# Reshaping a minibinder for HosA

The target is HosA, a transcriptional regulator from Streptococcus, and the binder is a helical miniprotein of 91 residues.

Target sequence: MDHFGRLLKQANNNMMRHFDQFAQQYDLTGNQMAIIDFITNHTDHEVFQRDIEHEFEIQRSTTTVLLQRMEKKGLIERHTSSKDARQKAVALTDKAVKIASACQSYLRKEEEEFVQQFSAKEREIFLRILQHYRNL

Starting binder: SEAERYRAKIRRLLRRGERLLRRVERRYGGIPEVRPVIRYGRVALALAAIRAANYINFMSLAELRRFAERLERAEALFLRLLRRALERARQ

Computed backbone of the complex, before any changes:
């Protein structure tokens, strides 16, 4: 029996590879596509670069370059924070809306397949196990 | 059911956001300081509408409540950004 951690890593790598291939259709890296999805889900408060650094565990300098590239592609804008004039909030542009919609459809199809392949009990147990290891 | 009441509320909040955005564009769309706020609001509303179209019938009651709360907070944020942009334009 293979160690469960090796199987988990292999499963994640496979899912990430498919997501990267999907992102490439829009001339994006997987990280850039994931950032679009993250901002999409947080429009009820301002999103800052540090929130992206924290969410994706990416160094500040790397995140800065990645956001600059997204800004040059017209996918994000920066604006002065309503709460702190020293900070710039990051927001999606109109160009990014169609990309965000495509990403939601991709993730929705993955979720539908997950729901279709496994019982509610199997899904509950699986998600509980994932959350256990995420919180270690 | 309570879930259907929240679905109706979400649809009302989305329609309210559309009306608000149209009014703001009509009244303030020519003000340079306001244009980024209008762009922000348009994108935020479009994203919320897309999420509702894809997920509203699959959300649990708890998820529906959170979505409605997020729509209310998003509207409040838009109005705060608008107020500050208008203040900057008046100097």
């Amino acid at each position: 029996m293979d160690h469960f951690g090796r199987l988990l890593k292999q499963a994640n790598n496979n899912m990430m590879r498919h997501f990267d291939q999907f992102a490439q259709q829009y001339d994006l890296t997987g990280n850039q596509m994931a950032i679009i999805d993250f901002i999409t889900n947080h429009t009820d408060h301002e999103v800052f670069q540090r929130d992206i650094e924290h969410e994706f565990e990416i160094q500040r300098s790397t995140t800065t370059v990645l956001l600059q590239r997204m800004e040059k592609k017209g996918l994000i804008e920066r604006h002065t924070s309503s709460k702190d004039a020293r900070q710039k909030a990051v927001a999606l542009t109109d160009k990014a809306v169609k990309i965000a919609s495509a990403c939601q459809s991709y993730l929705r199809k993955e979720e539908e397949e997950f729901v279709q392949q496994f019982s509610a009990k199997e899904r509950e147990i699986f998600l509980r196990i994932l959350q256990h290891y995420r919180n270690l | 059911s309570e879930a259907e009441r929240y679905r109706a509320k979400i649809r009302r909040l989305l329609r309210r956001g559309e009306r608000l955005l149209r009014r703001v564009e009509r009244r303030y769309g020519g003000i340079p300081e306001v244009r980024p706020v209008i762009r922000y609001g348009r994108v935020a509303l479009a994203l919320a509408a897309i999420r509702a179209a894809n997920y509203i019938n699959f959300m649990s009651l708890a998820e529906l409540r959170r979505f409605a709360e997020r729509l209310e907070r998003a509207e409040a944020l838009f109005l705060r950004l608008l107020r500050r942009a208008l203040e900057r334009a008046r100097q």

The site on HosA combines helices, strands and loops. Binder helix 2 runs from the target's strand residues E77, H79, A91 and L92 along a helical surface that includes V97, Q104 and R108. Binder helix 3 lies against the target's loops around D44 and S82.

Nothing here is measured: both the structures and the outcomes are computed. Each round modifies the parent sequence, meaning the best design so far, and every substitution is in the binder.

## Round 1: N54Y

Binder N54, on helix 2, only grazes target Q104 and R108. Predicted affinity after N54Y falls below that of the parent sequence, so the substitution is dropped. The variant has no reliable placement on HosA, which leaves the cause unclear.

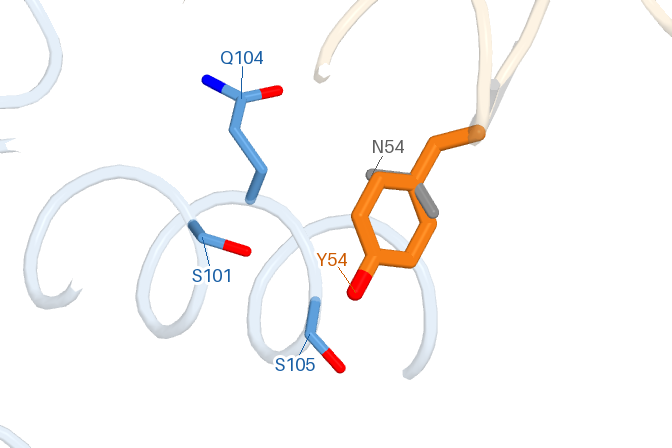
N54Y near target S101, Q104 and S105, with the old side chain in gray, the new one in orange and target residues in blue. Only one of the repeated predictions is pictured each time, with dashes for its possible hydrogen bonds; the description keeps to bonds found in a majority of the models.

## Round 2: Y40H

Binder Y40, also on helix 2, rests against target H79 and A91. Taken on its own, Y40H appears binding-neutral in the prediction, and the parent sequence stays. The smaller ring keeps target A91 but loses H79, and helix 3 gives up some packing on target D44 and E46, apparently at little cost.

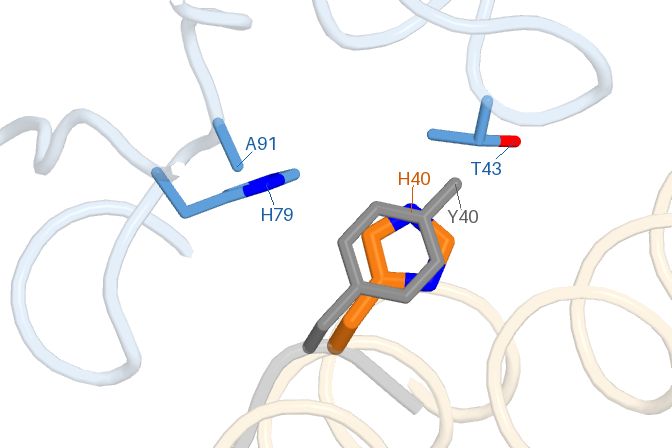
Y40H with target T43, H79 and A91.

## Round 3: Y40F/R42G/R70Q

Binder Y40 changes alongside R42, which has no steady partner, and R70 on helix 3, which hydrogen-bonds to the target's N41 backbone and leans on D44. The trio seems neutral for predicted binding and is not kept. F40 holds only target A91, while Q70 just brushes N41 and D44. The tyrosine hydroxyl and both arginines may be dispensable, though opposing effects could cancel.

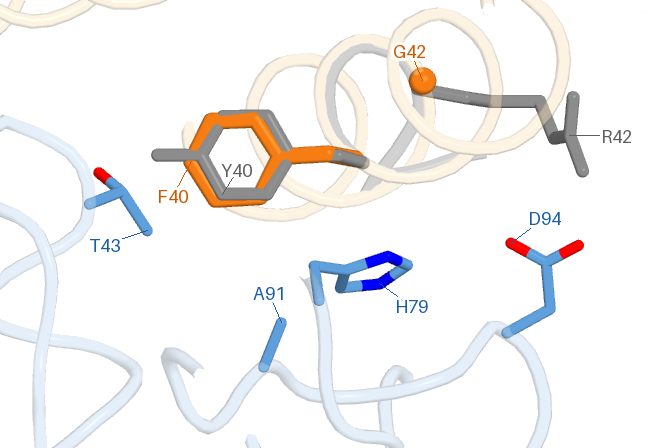
Y40F and R42G with target T43, H79, A91 and D94.

## Round 4: R80I

Binder R80, on helix 3, hydrogen-bonds to target S82 and sits near K83, another positive charge. Computed affinity after R80I stands below that of the parent sequence, and arginine stays. No dependable complex emerges. Perhaps this polar loop suits a long, polar side chain despite the charge repulsion.

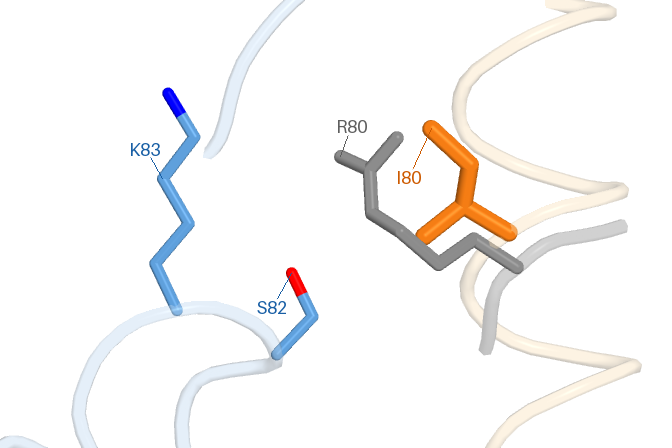
R80I with target S82 and K83.

## Round 5: R70E

This substitution reverses the charge of binder R70, which contacts target N41 and D44. By itself, R70E appears to leave modelled binding about level and is not adopted. E70 loses the hydrogen bond and packs against the like-charged target D44. Meanwhile helix 2 shifts its packing, picking up target T43 and Q104, which may compensate.

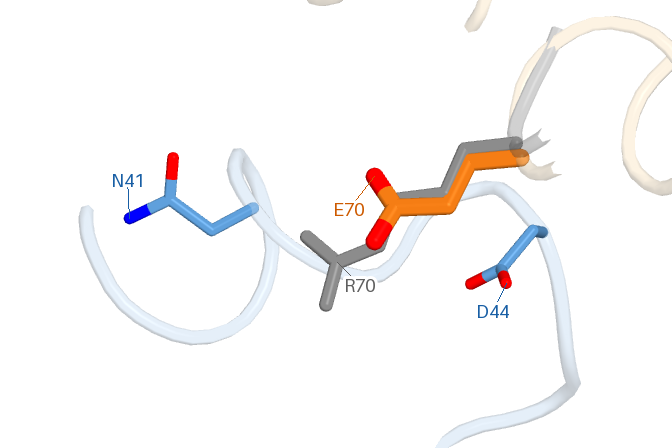
R70E with target N41 and D44.

## Round 6: A46L

Binder A46, on helix 2, makes only glancing contact with target V97. A46L seems to hurt predicted binding and is discarded. The variant's position is uncertain, but one possibility is that leucine needs more room than this spot offers.

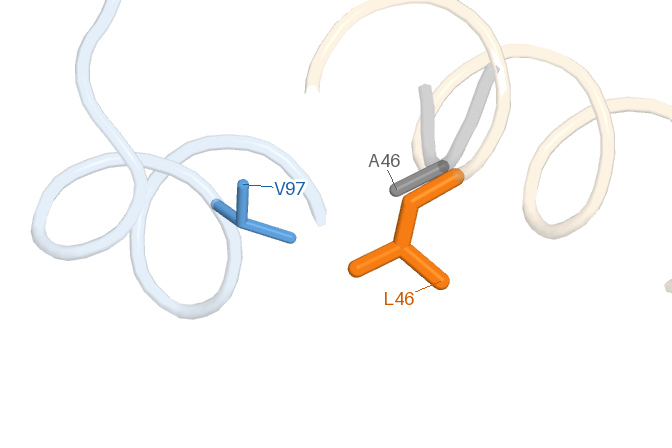
A46L with target V97.

## Round 7: Y40H/N54Y/L81Q

In the parent sequence, Y40 packs against target H79 and A91, N54 skims target Q104 and R108, and L81 on helix 3 rests on target S82. Predicted affinity after Y40H/N54Y/L81Q rises, and this becomes the parent sequence.

H40 now hydrogen-bonds to target E77 and packs against E77, H79 and A91. Q81 keeps target S82 and adds a hydrogen bond to E46, which leucine's side chain cannot make. Y54 has no steady contact. The new polar bonds plausibly help, but no single substitution earns the credit: alone, Y40H is predicted to be neutral and N54Y harmful, and L81Q is untested.

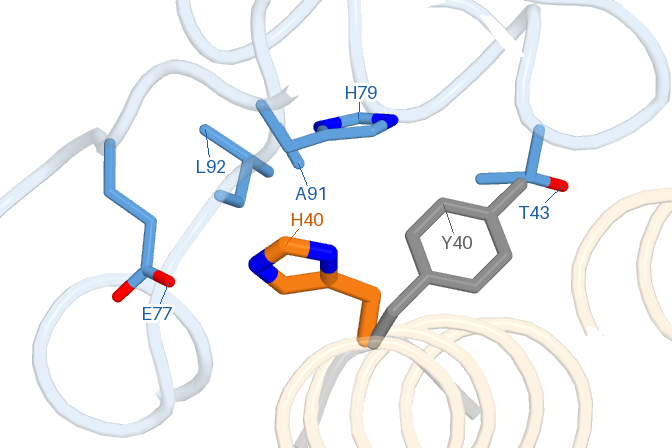
Y40H with target T43, E77, H79, A91 and L92.

## Round 8: H40V

Binder H40 now bonds to target E77 and lies across H79 and A91. Taken alone, H40V appears to disfavor computed binding, so histidine remains. Valine touches only target A91, probably because it lacks both a ring's reach and a hydrogen-bonding group.

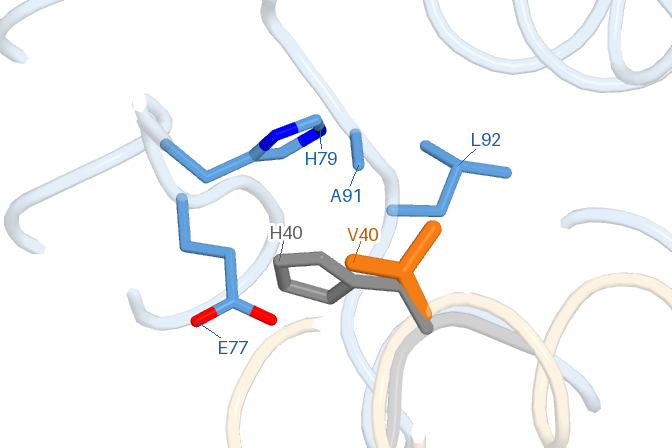
H40V with target E77, H79, A91 and L92.

## Round 9: R51Q

In the current parent sequence, R51 on helix 2 scarcely reaches target N41 and Q104. R51Q seems to help predicted binding and is carried forward. Q51 hydrogen-bonds to target N41 and packs against Q104, while binder H40 loses its packing on target E77 but keeps the hydrogen bond. A shorter, neutral amide likely fits between the target's amides better than arginine does.

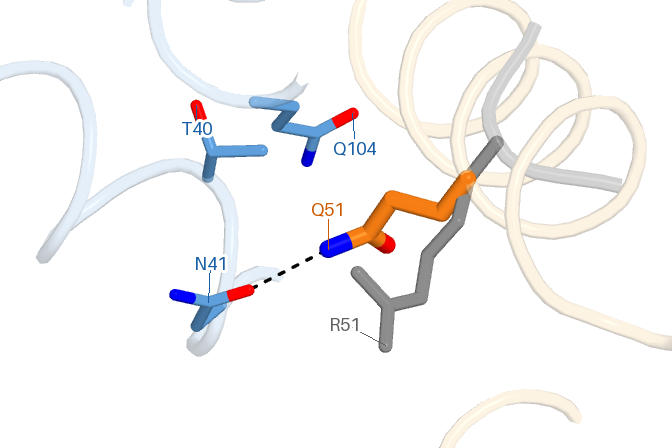
R51Q with target T40, N41 and Q104.

## Round 10: H40N/Q51D/F58V

Binder H40 and Q51 hydrogen-bond to target E77 and N41 respectively, and F58, further along helix 2, lightly touches target R108. Expected affinity after H40N/Q51D/F58V stands far below that of the parent sequence, which is retained. Shortening all three side chains may pull them out of reach, but without a trustworthy complex or separate tests, the blame cannot be assigned.

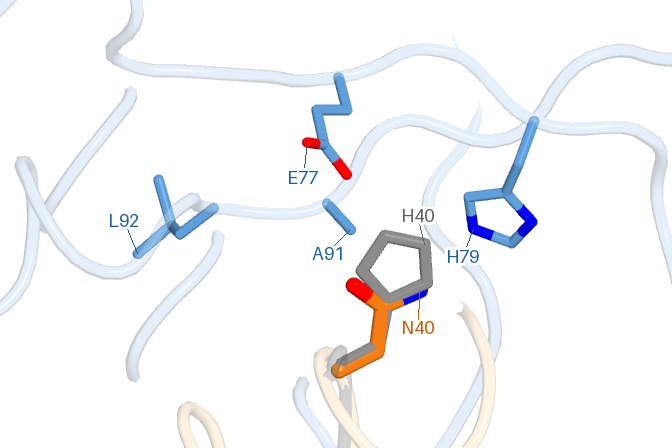
H40N, overlaid on the parent's pose, with target E77, H79, A91 and L92.

## Round 11: Y55W

Binder Y55, on helix 2, lies against target R108. On its own, Y55W appears to favor predicted binding strongly, and it joins the parent sequence.

W55 hydrogen-bonds to target Q104 and spreads over L107, R108 and E111. Elsewhere, binder L47, I50 and F58 gain packing on target L92, Q104 and E112 respectively. Tryptophan offers a broad ring system and an NH donor, which likely suit the leucine and long polar side chains of this target helix and help seat the rest of helix 2.

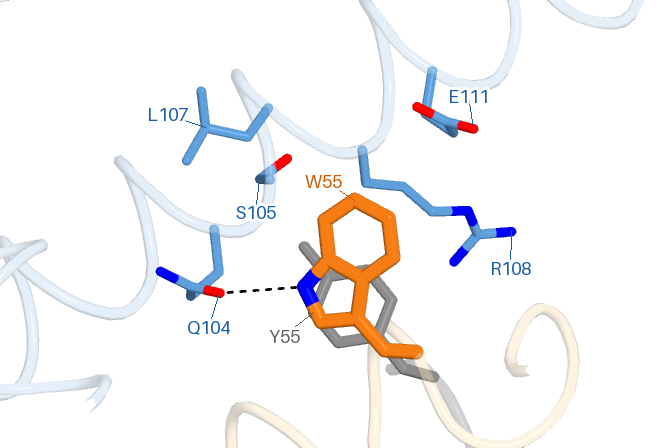
Y55W with target Q104, S105, L107, R108 and E111.

## Round 12: V43F

Binder V43, on helix 2, nestles among target L92, T93, D94 and V97. V43F seems to hurt modelled binding badly and is rejected. The variant cannot be placed with confidence. Valine probably fills this hollow already, leaving no space for a phenyl ring.

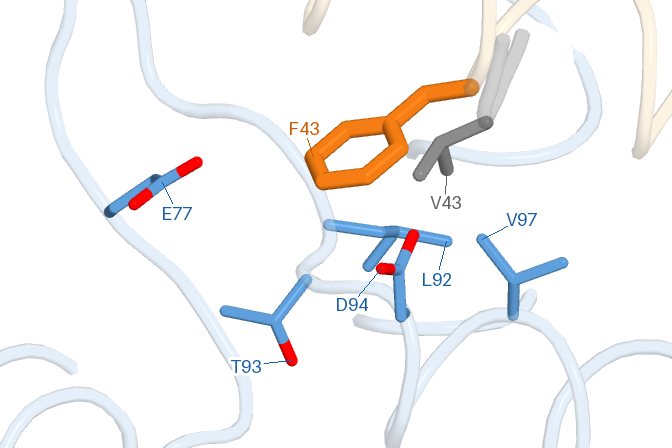
V43F with target E77, L92, T93, D94 and V97.

## Round 13: E4A

Binder E4 sits on helix 1, with no lasting contact to HosA. Predicted affinity after E4A is about level with that of the parent sequence, which stays unchanged. Alanine finds no partner either, as expected away from the interface.

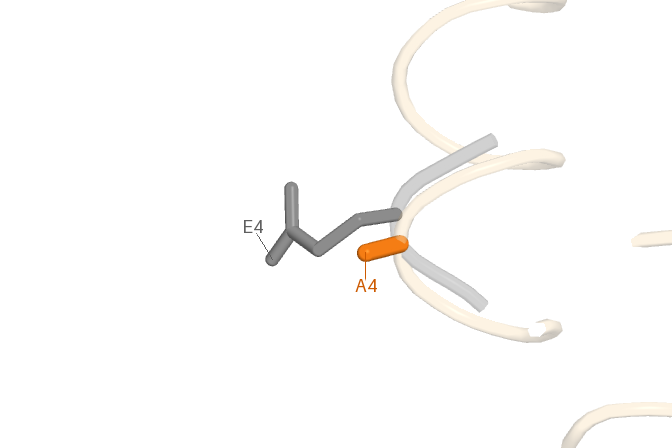
E4A, with no target residue close enough to draw.

## Round 14: A44Y

Binder A44, on helix 2, packs against target T43. In isolation, A44Y appears to disfavor computed binding sharply, so alanine stays. The tyrosine reaches target A91 as well as T43, but binder V43 loses target V97. The added bulk may wedge the surfaces apart, so an extra contact need not be a gain.

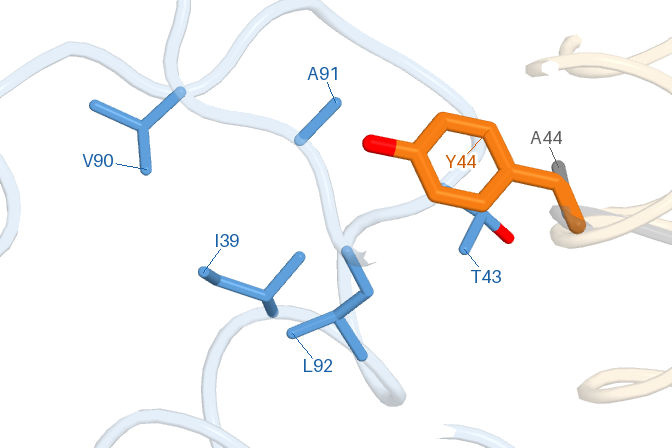
A44Y with target I39, T43, V90, A91 and L92.

## Round 15: Q81S

Binder Q81 hydrogen-bonds to target E46 and rests on S82. Q81S seems to weaken predicted binding and is set aside. Serine merely brushes target S82. Although polar, it is presumably too short to bond with target E46.

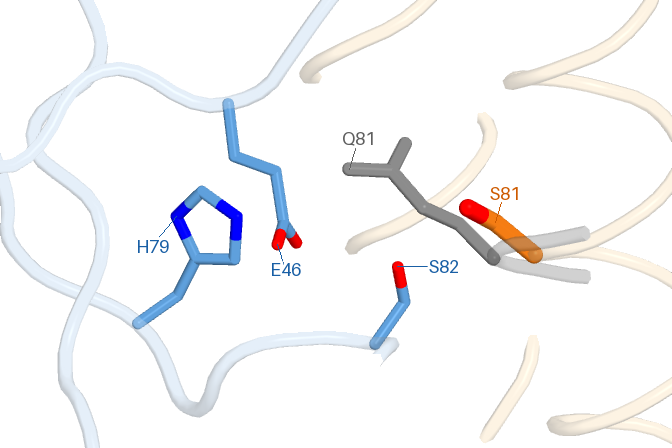
Q81S with target E46, H79 and S82.

## Round 16: Q51S/R73Y/A74H

Binder Q51 now packs against target T40 and bonds to N41. On helix 3, binder R73 and A74 both touch target D44, with R73 forming a salt bridge. Modelled affinity after Q51S/R73Y/A74H lies far below that of the parent sequence, and the set is dropped. No credible arrangement emerges. The shorter side chain at 51, lost charge at 73 and added bulk at 74 could each contribute.

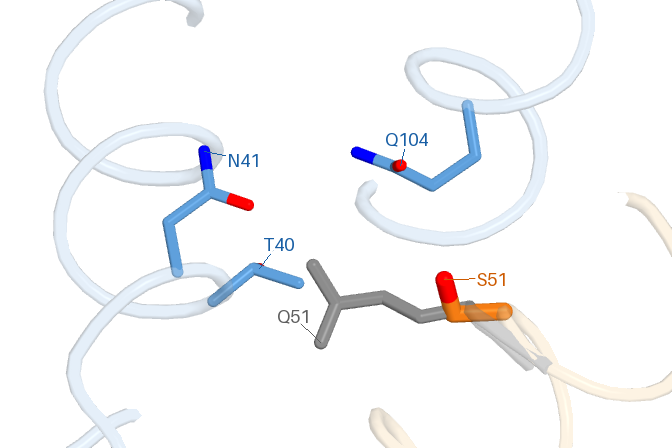
Q51S, overlaid on the parent's pose, with target T40, N41 and Q104.

## The resulting design: Y40H/R51Q/N54Y/Y55W/L81Q

The best design overall is the one from round 11: SEAERYRAKIRRLLRRGERLLRRVERRYGGIPEVRPVIRHGRVALALAAIQAAYWINFMSLAELRRFAERLERAEALFLRQLRRALERARQ

It is predicted to bind far better than the starting binder, with a confidently modelled interface. In this complex, binder Y54 packs against target Q104, S105 and R108 and makes a backbone hydrogen bond to R108.

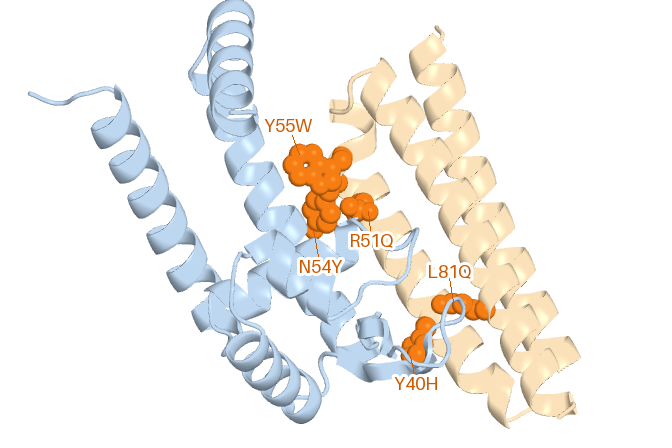
The whole final complex, with HosA in pale blue, the binder in pale orange and the side chains that differ from the start as orange spheres.

## What HosA wants from a binder

Along helix 2, the predictions favor tryptophan at binder position 55, against the target helix from Q104 to E111, with aromatic Y54 and F58 nearby. Binder V43, L47 and I50 supply aliphatic packing in the middle of the interface.

Elsewhere they favor polar side chains of suitable length: glutamine at 51 for target N41, glutamine at 81 for target E46 and, in this combination, histidine at 40 for target E77. Binder R39 and R73 keep salt bridges to target E77 and D44, though neither is tested alone. Binder positions 4 and 70 appear tolerant.

The predictions argue against adding bulk at binder positions 43, 44 and 46, trimming 40 to valine or 81 to serine, and replacing R80 with isoleucine. They also favor judging substitutions in context, since one that does nothing or does harm alone can belong to a better combination.